The starting design was an 83-residue minibinder that sat against its target, a DUF4242 domain-containing protein from an Actinomycetota bacterium, through a strand and a helix.

Target sequence: MGYYMLFQHSPGAASDTPLGIHVRKADVNALCVFSSGEAAATARDAAAPDYYMEAVTPDDVVSLAAIHGVDVVALDAYQAKPTTLVRTVDVVEALTS

Starting design: NNDADILPGFVDVDIKKIGETKDSVTYQVTVRMKGEDPVVIDLVVPKDKPGEVTYEPKNKKPNKKVFKIFLLFLGVILYFILN

A model of the two together, with the target as the first chain:
Amino acid sequence: MGYYMLFQHSPGAASDTPLGIHVRKADVNALCVFSSGEAAATARDAAAPDYYMEAVTPDDVVSLAAIHGVDVVALDAYQAKPTTLVRTVDVVEALTS
Amino acid sequence: NNDADILPGFVDVDIKKIGETKDSVTYQVTVRMKGEDPVVIDLVVPKDKPGEVTYEPKNKKPNKKVFKIFLLFLGVILYFILN
Repeated sequence: MGYYMLFQHSPGAASDTPLGIHVRKADVNALCVFSSGEAAATARDAAAPDYYMEAVTPDDVVSLAAIHGVDVVALDAYQAKPTTLVRTVDVVEALTS
Repeated sequence: NNDADILPGFVDVDIKKIGETKDSVTYQVTVRMKGEDPVVIDLVVPKDKPGEVTYEPKNKKPNKKVFKIFLLFLGVILYFILN
């Protein structure tokens, strides 16, 4: 089972930025992770056509969360309403089961 | 001080309850992206069917890019509204 994330090209920046969301009232930052390439491609084509898709491991997700100060991961946000949120401390166990 | 630098390019969402009837609650959702005009959405959440939301951008000429991002993250927005 593979996971995918969307990244925006950041001309003039040191690195590309993963798709994420900050919710002000809750003061929560979440990374957007997809459980299949099809889910990621569907979301990209419908809502984020300027982003590119890359395969990620659960360890990659944890590393990106640490870099960006993110506490939760939103799984398949475009397909699931409401979406499933997984705390970053639980990501490796949750995504490798 | 460095929080904005840590999260460059994240979608920023502010959710404010702005009204309530006996059948529904209305939230104003403001969605911002760096370098883009923000979109302001009135999101109506029925009390008996909270997954069956309706939404209307309040902007005269809503930023299509930002509105599509709102749609992408609607599931996350609803999570925080319902929990």

The binder's first strand paired with the target's, backbone to backbone, with V11 and V13 hydrogen-bonding along target G20 to R24. From the binder's helix, L72, F73, V76, Y79 and F80 covered a largely hydrophobic surface that included target L19, I21 and L85. All structures here were predicted, and the outcomes were computed from their interfaces rather than measured.

## Candidate 1: F73L

With F73L in the helix, the design ranked far worse than the start. Phenylalanine had lain against target L19, I21 and C32; leucine kept only I21 of these and met target Y78 as the pose shifted. The smaller side chain probably left this hydrophobic pocket underfilled.

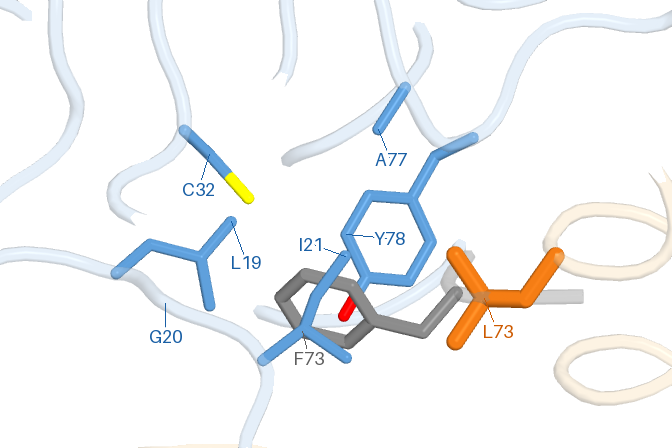
F73L, with the old side chain in gray, the new one in orange, and target residues including L19, I21, C32 and Y78 in blue. Here and below, any dashes link polar atoms that lie close in one sampled model; the text counts only contacts that most of the models share.

## Candidate 2: I6L and F73Y

Combining I6L in a loop with F73Y also ranked far worse, so the start remained the working design. L6 gained a contact with target H22, while tyrosine kept the ring's contacts and hydrogen-bonded to the target G20 backbone. Burying a hydroxyl may have cost more than that bond returned, but neither change was tested alone.

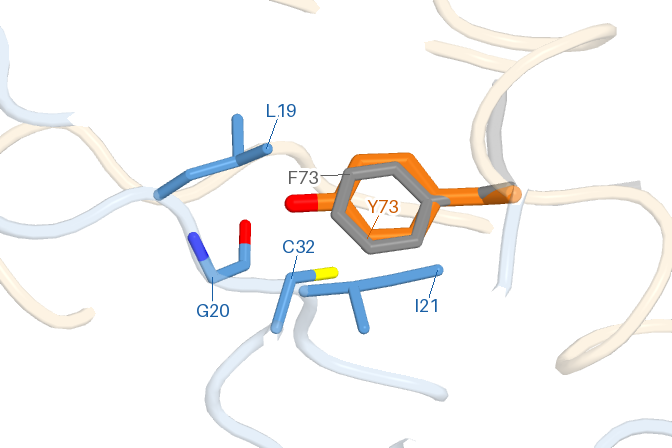
F73Y beside target L19, G20, I21 and C32.

## Candidate 3: L7K and V53P

The candidate carrying the loop changes L7K and V53P was expected to be a stronger binder, and became the working design. Where leucine had only grazed target H68, lysine hydrogen-bonded to its backbone. Position 53 made no lasting target contact before or after, although proline could have stiffened its loop. The credit could not be divided between them.

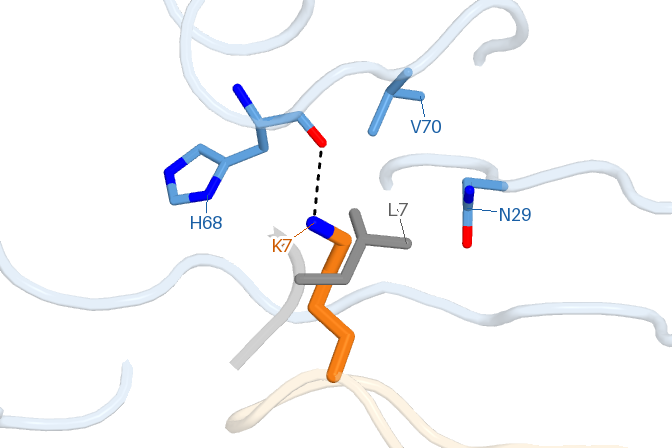
L7K with target N29, H68 and V70.

## Candidate 4: K68R

K68R, in the helix, ranked better and was kept. Arginine rested against target A47 just as lysine had. Further along, binder L71 and L72 gained backbone hydrogen bonds with target Q79, which binder L74 now also touched. The benefit may therefore have come from how the helix settled.

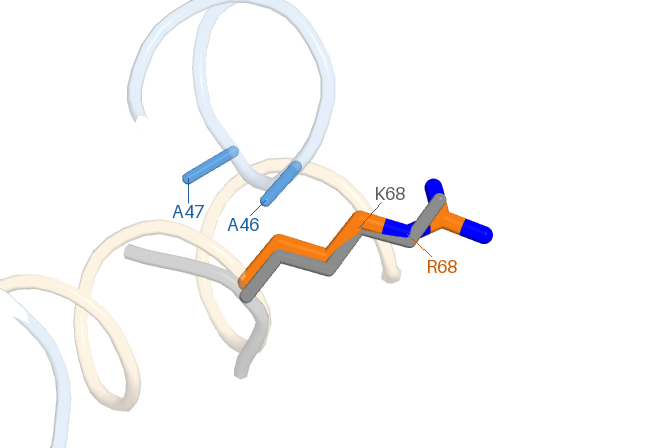
K68R next to target A46 and A47.

## Candidate 5: V13A

The strand change V13A ranked about level with the working design and was not adopted. Alanine preserved both the contact with target I21 and the backbone bonds to target H22 and R24, suggesting that pairing mattered more here than side-chain bulk.

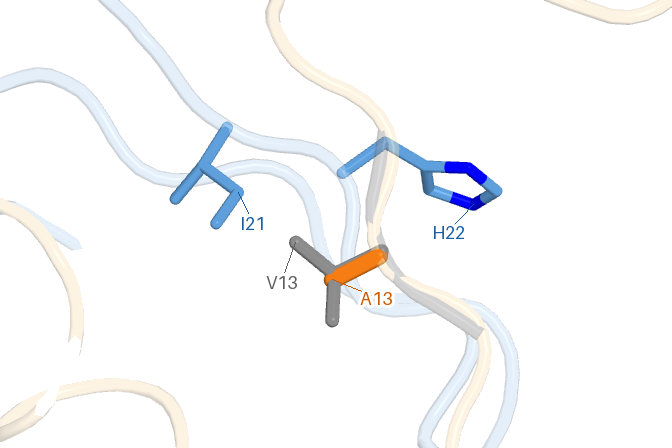
V13A with target I21 and H22.

## Candidate 6: V13I and G75P

Together, V13I and G75P ranked far worse. Isoleucine reproduced valine's strand contacts. In the helix, proline touched target A80 but lost glycine's backbone bond to target Q79, and binder L71 and L72 lost theirs too. Proline, which lacks an amide hydrogen and distorts helices, was the likelier culprit, though it was not isolated.

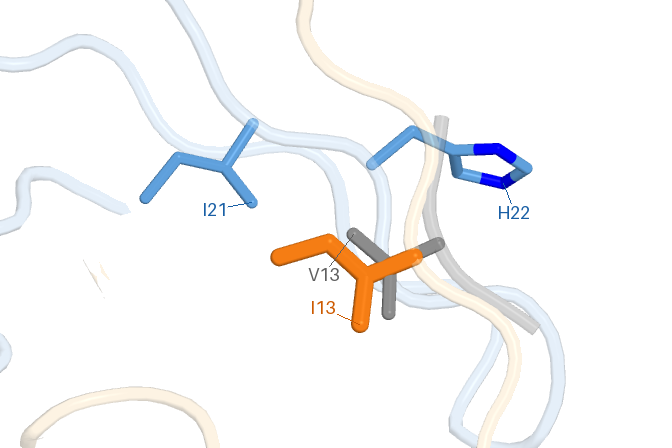
V13I alongside target I21 and H22.

## Candidate 7: L72P

L72P was expected to make a weaker binder. Leucine had contacted target A43, A47 and Y78 and bonded through its backbone to Q79; proline reached only target L19 and A47. The salt bridge from binder K65 to target D50 also disappeared, consistent with a disturbed helix.

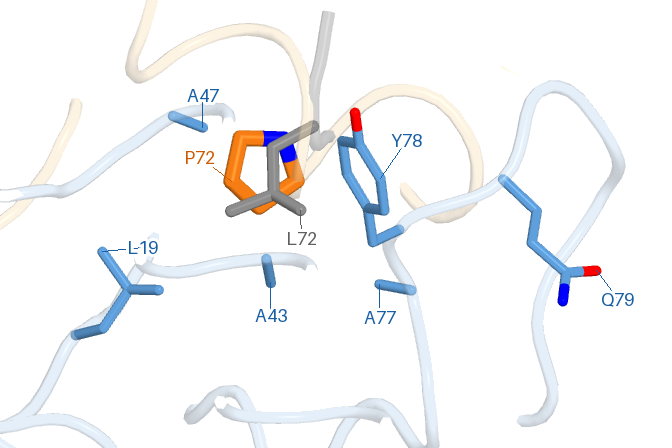
L72P among target L19, A43, A47, Y78 and Q79.

## Candidate 8: L78F

The helix change L78F ranked worse. Leucine had just brushed target A80, and phenylalanine found no stable partner. So small a contact difference did little to explain the result.

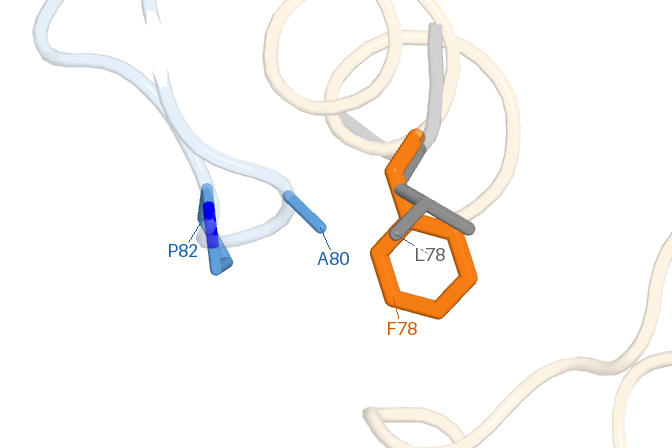
L78F near target A80 and P82.

## Candidate 9: F73I

A far weaker binder was predicted for F73I. Of the ring's contacts with target L19, I21, C32 and A77, only I21 survived, and binder L72 lost its bond to target Q79. Isoleucine, short and branched close to the backbone, apparently could not span the pocket.

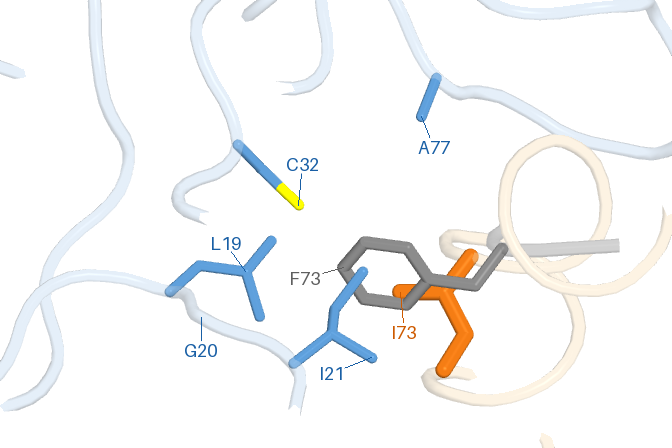
F73I amid target L19, I21, C32 and A77.

## Candidate 10: Y79F

Y79F left the ranking essentially unchanged and was not carried forward. Either ring leaned from the helix onto target L85, so the hydroxyl seemed dispensable.

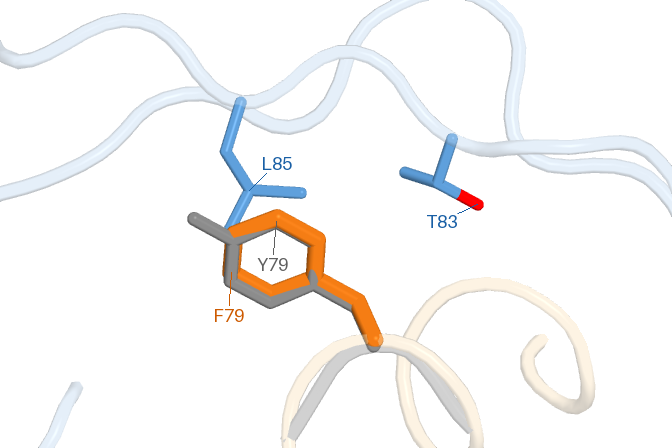
Y79F beside target T83 and L85.

## Candidate 11: F73M

The F73M candidate ranked worse. Methionine still reached target L19, I21 and C32 but missed A77, and binder L71 and L72 lost their bonds to target Q79. Its length may explain why it suffered less than leucine or isoleucine, although a flexible chain remained an imperfect substitute for a flat ring.

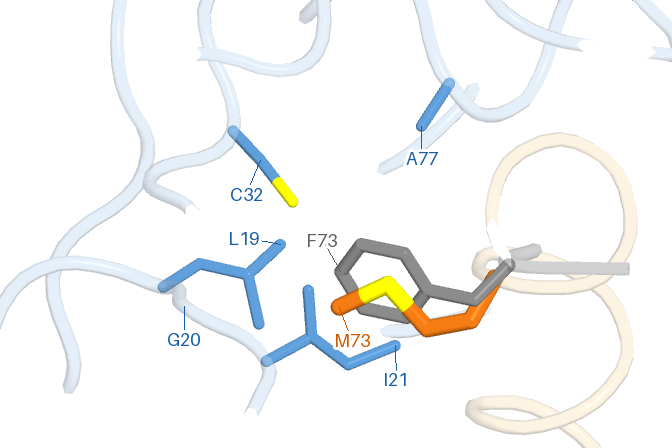
F73M with target L19, I21, C32 and A77.

## Candidate 12: K7P

With K7P, the design ranked about the same, and lysine stayed. Proline traded the loop's hydrogen bond to target H68 for a contact with target N29, while binder I6 met target H22. The H68 bond thus appeared replaceable.

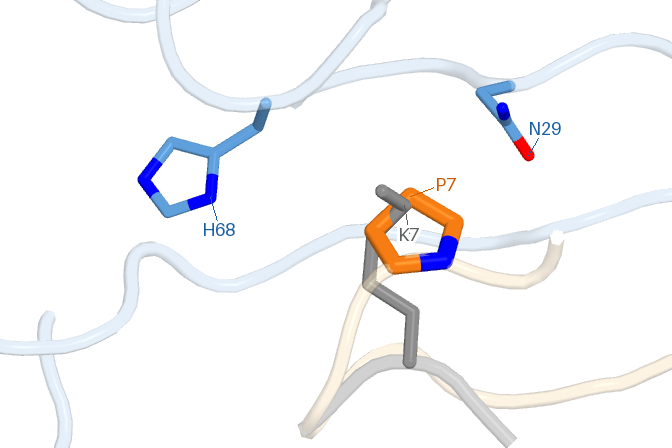
K7P near target N29 and H68.

## Candidate 13: D12W

On the strand, D12W gave what was expected to be a weaker binder. Aspartate had hydrogen-bonded to target H22 and formed a salt bridge with target R24. Tryptophan lay against both but made neither polar interaction, suggesting that bulk could not replace complementary charge.

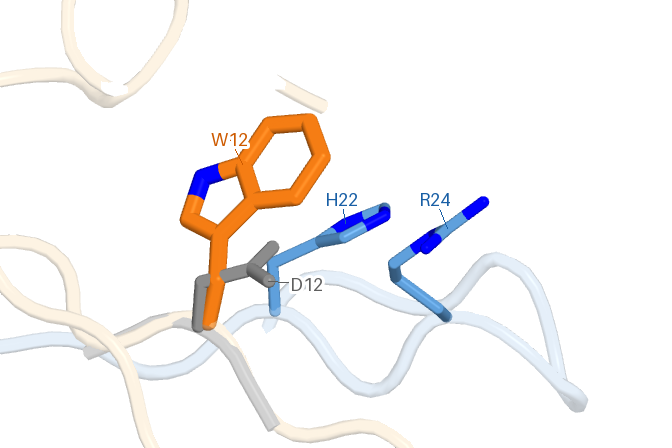
D12W with target H22 and R24.

## Candidate 14: I69L

I69L ranked better and joined the working design. Both side chains touched target A47, but binder K7 now met target N29, and the backbone of binder G75 hydrogen-bonded to target T83. Leucine generally suits a helix better than isoleucine does, which may have improved the seating.

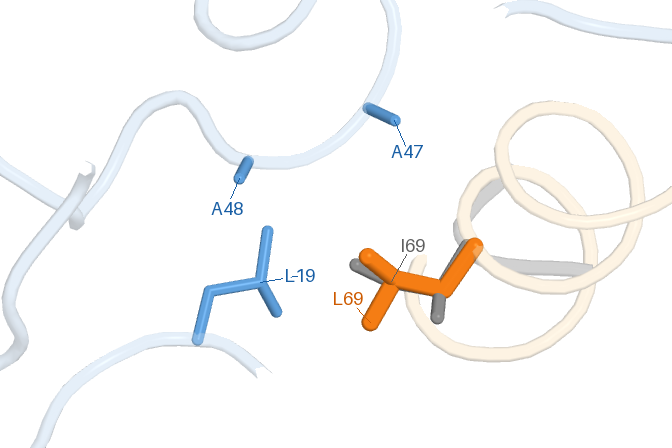
I69L beside target L19, A47 and A48.

## Candidate 15: L78F

Tried on the updated working design, L78F again ranked worse. The glancing contact with target A80 vanished, and this time binder G75 and V76 lost their backbone bonds to target T83. The larger ring may have unsettled the helix indirectly.

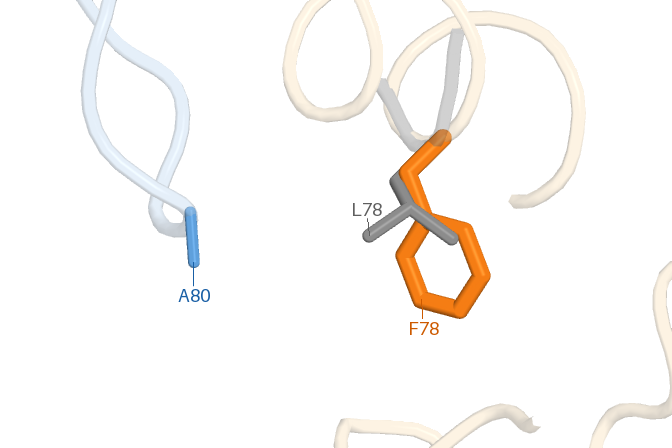
L78F near target A80.

## Candidate 16: L69D

The L69D candidate was expected to be a far weaker binder. It adopted a different pose, with aspartate forming a salt bridge to target R87 in place of leucine's contact with target A47. A charge was probably unwelcome on the original nonpolar surface.

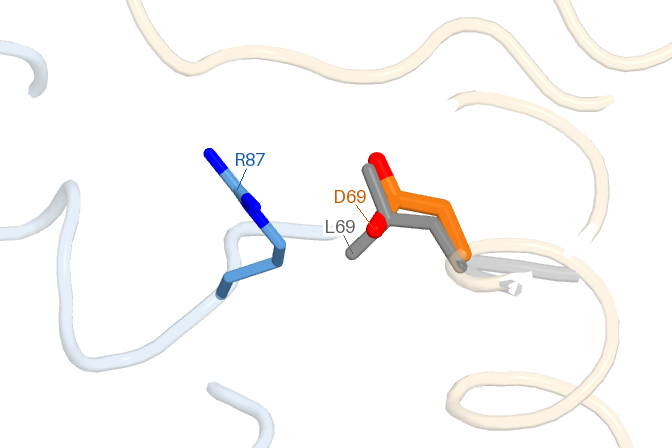
L69D and target R87, with the old binder laid onto the new pose.

## Candidate 17: D12P

D12P ranked far worse. Proline merely skimmed target H22, giving up the hydrogen bond there and the salt bridge to target R24, and binder L71 and L72 lost their bonds to target Q79. Beyond removing the charge, proline plausibly strained the paired strand.

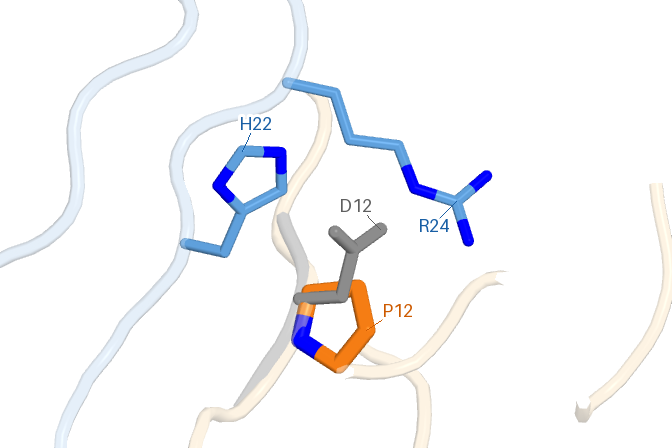
D12P alongside target H22 and R24.

## Candidate 18: D14E

D14E made no real difference to the ranking and was left out. Aspartate had rested against target R24, whereas glutamate hardly reached it, so this strand contact seemed to contribute little.

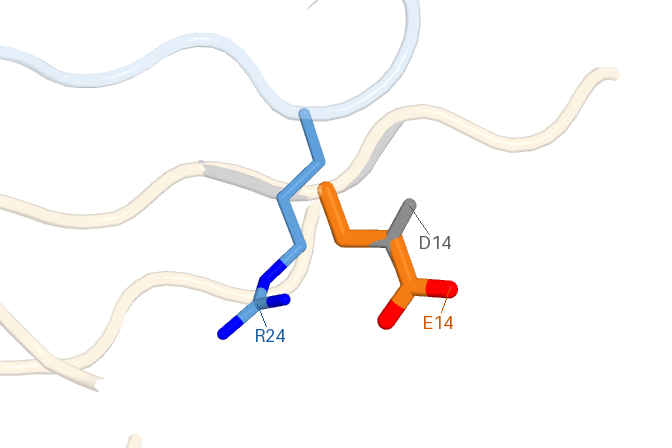
D14E next to target R24.

## The final design and what the target favored

The best design overall was candidate 14, carrying L7K, V53P, K68R and I69L. It ranked far better than the start, and its interface was predicted with confidence.

Final design: NNDADIKPGFVDVDIKKIGETKDSVTYQVTVRMKGEDPVVIDLVVPKDKPGEPTYEPKNKKPNKKVFRLFLLFLGVILYFILN

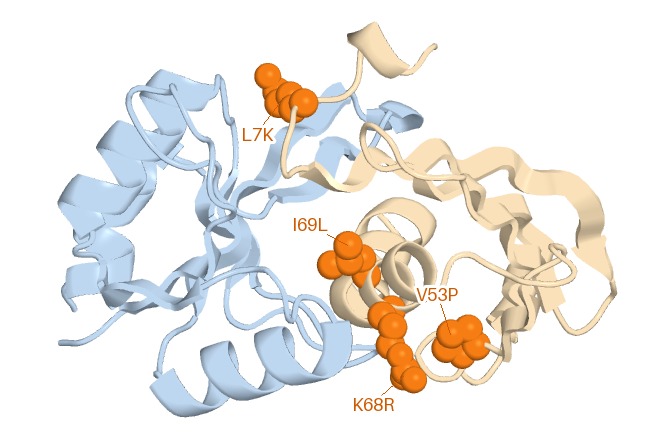
The whole final complex, with the target in pale blue, the binder in pale orange and the side chains that differ from the start as orange spheres.

The predictions favored a binder strand paired with target G20 to R24, with F10 against hydrophobic target I21, L31 and V70, and aspartate at binder position 12 to engage target H22 and R24. In the binder's helix they favored phenylalanine at 73 to fill the pocket of target L19, I21, C32 and A77, with arginine at 68 and leucines at 69 and 72 around target A47. Binder V76, Y79 and F80 extended the hydrophobic face, and the helix backbone bonded to target Q79 and T83.

Binder positions 7, 13, 14 and 79 tolerated the single changes tried there. The predictions disfavored nonaromatic replacements at 73, a negative charge at 69, phenylalanine at 78, tryptophan at 12, and proline at 12 or 72. Tyrosine at 73 and proline at 75 were also suspect, though each was seen only alongside another change.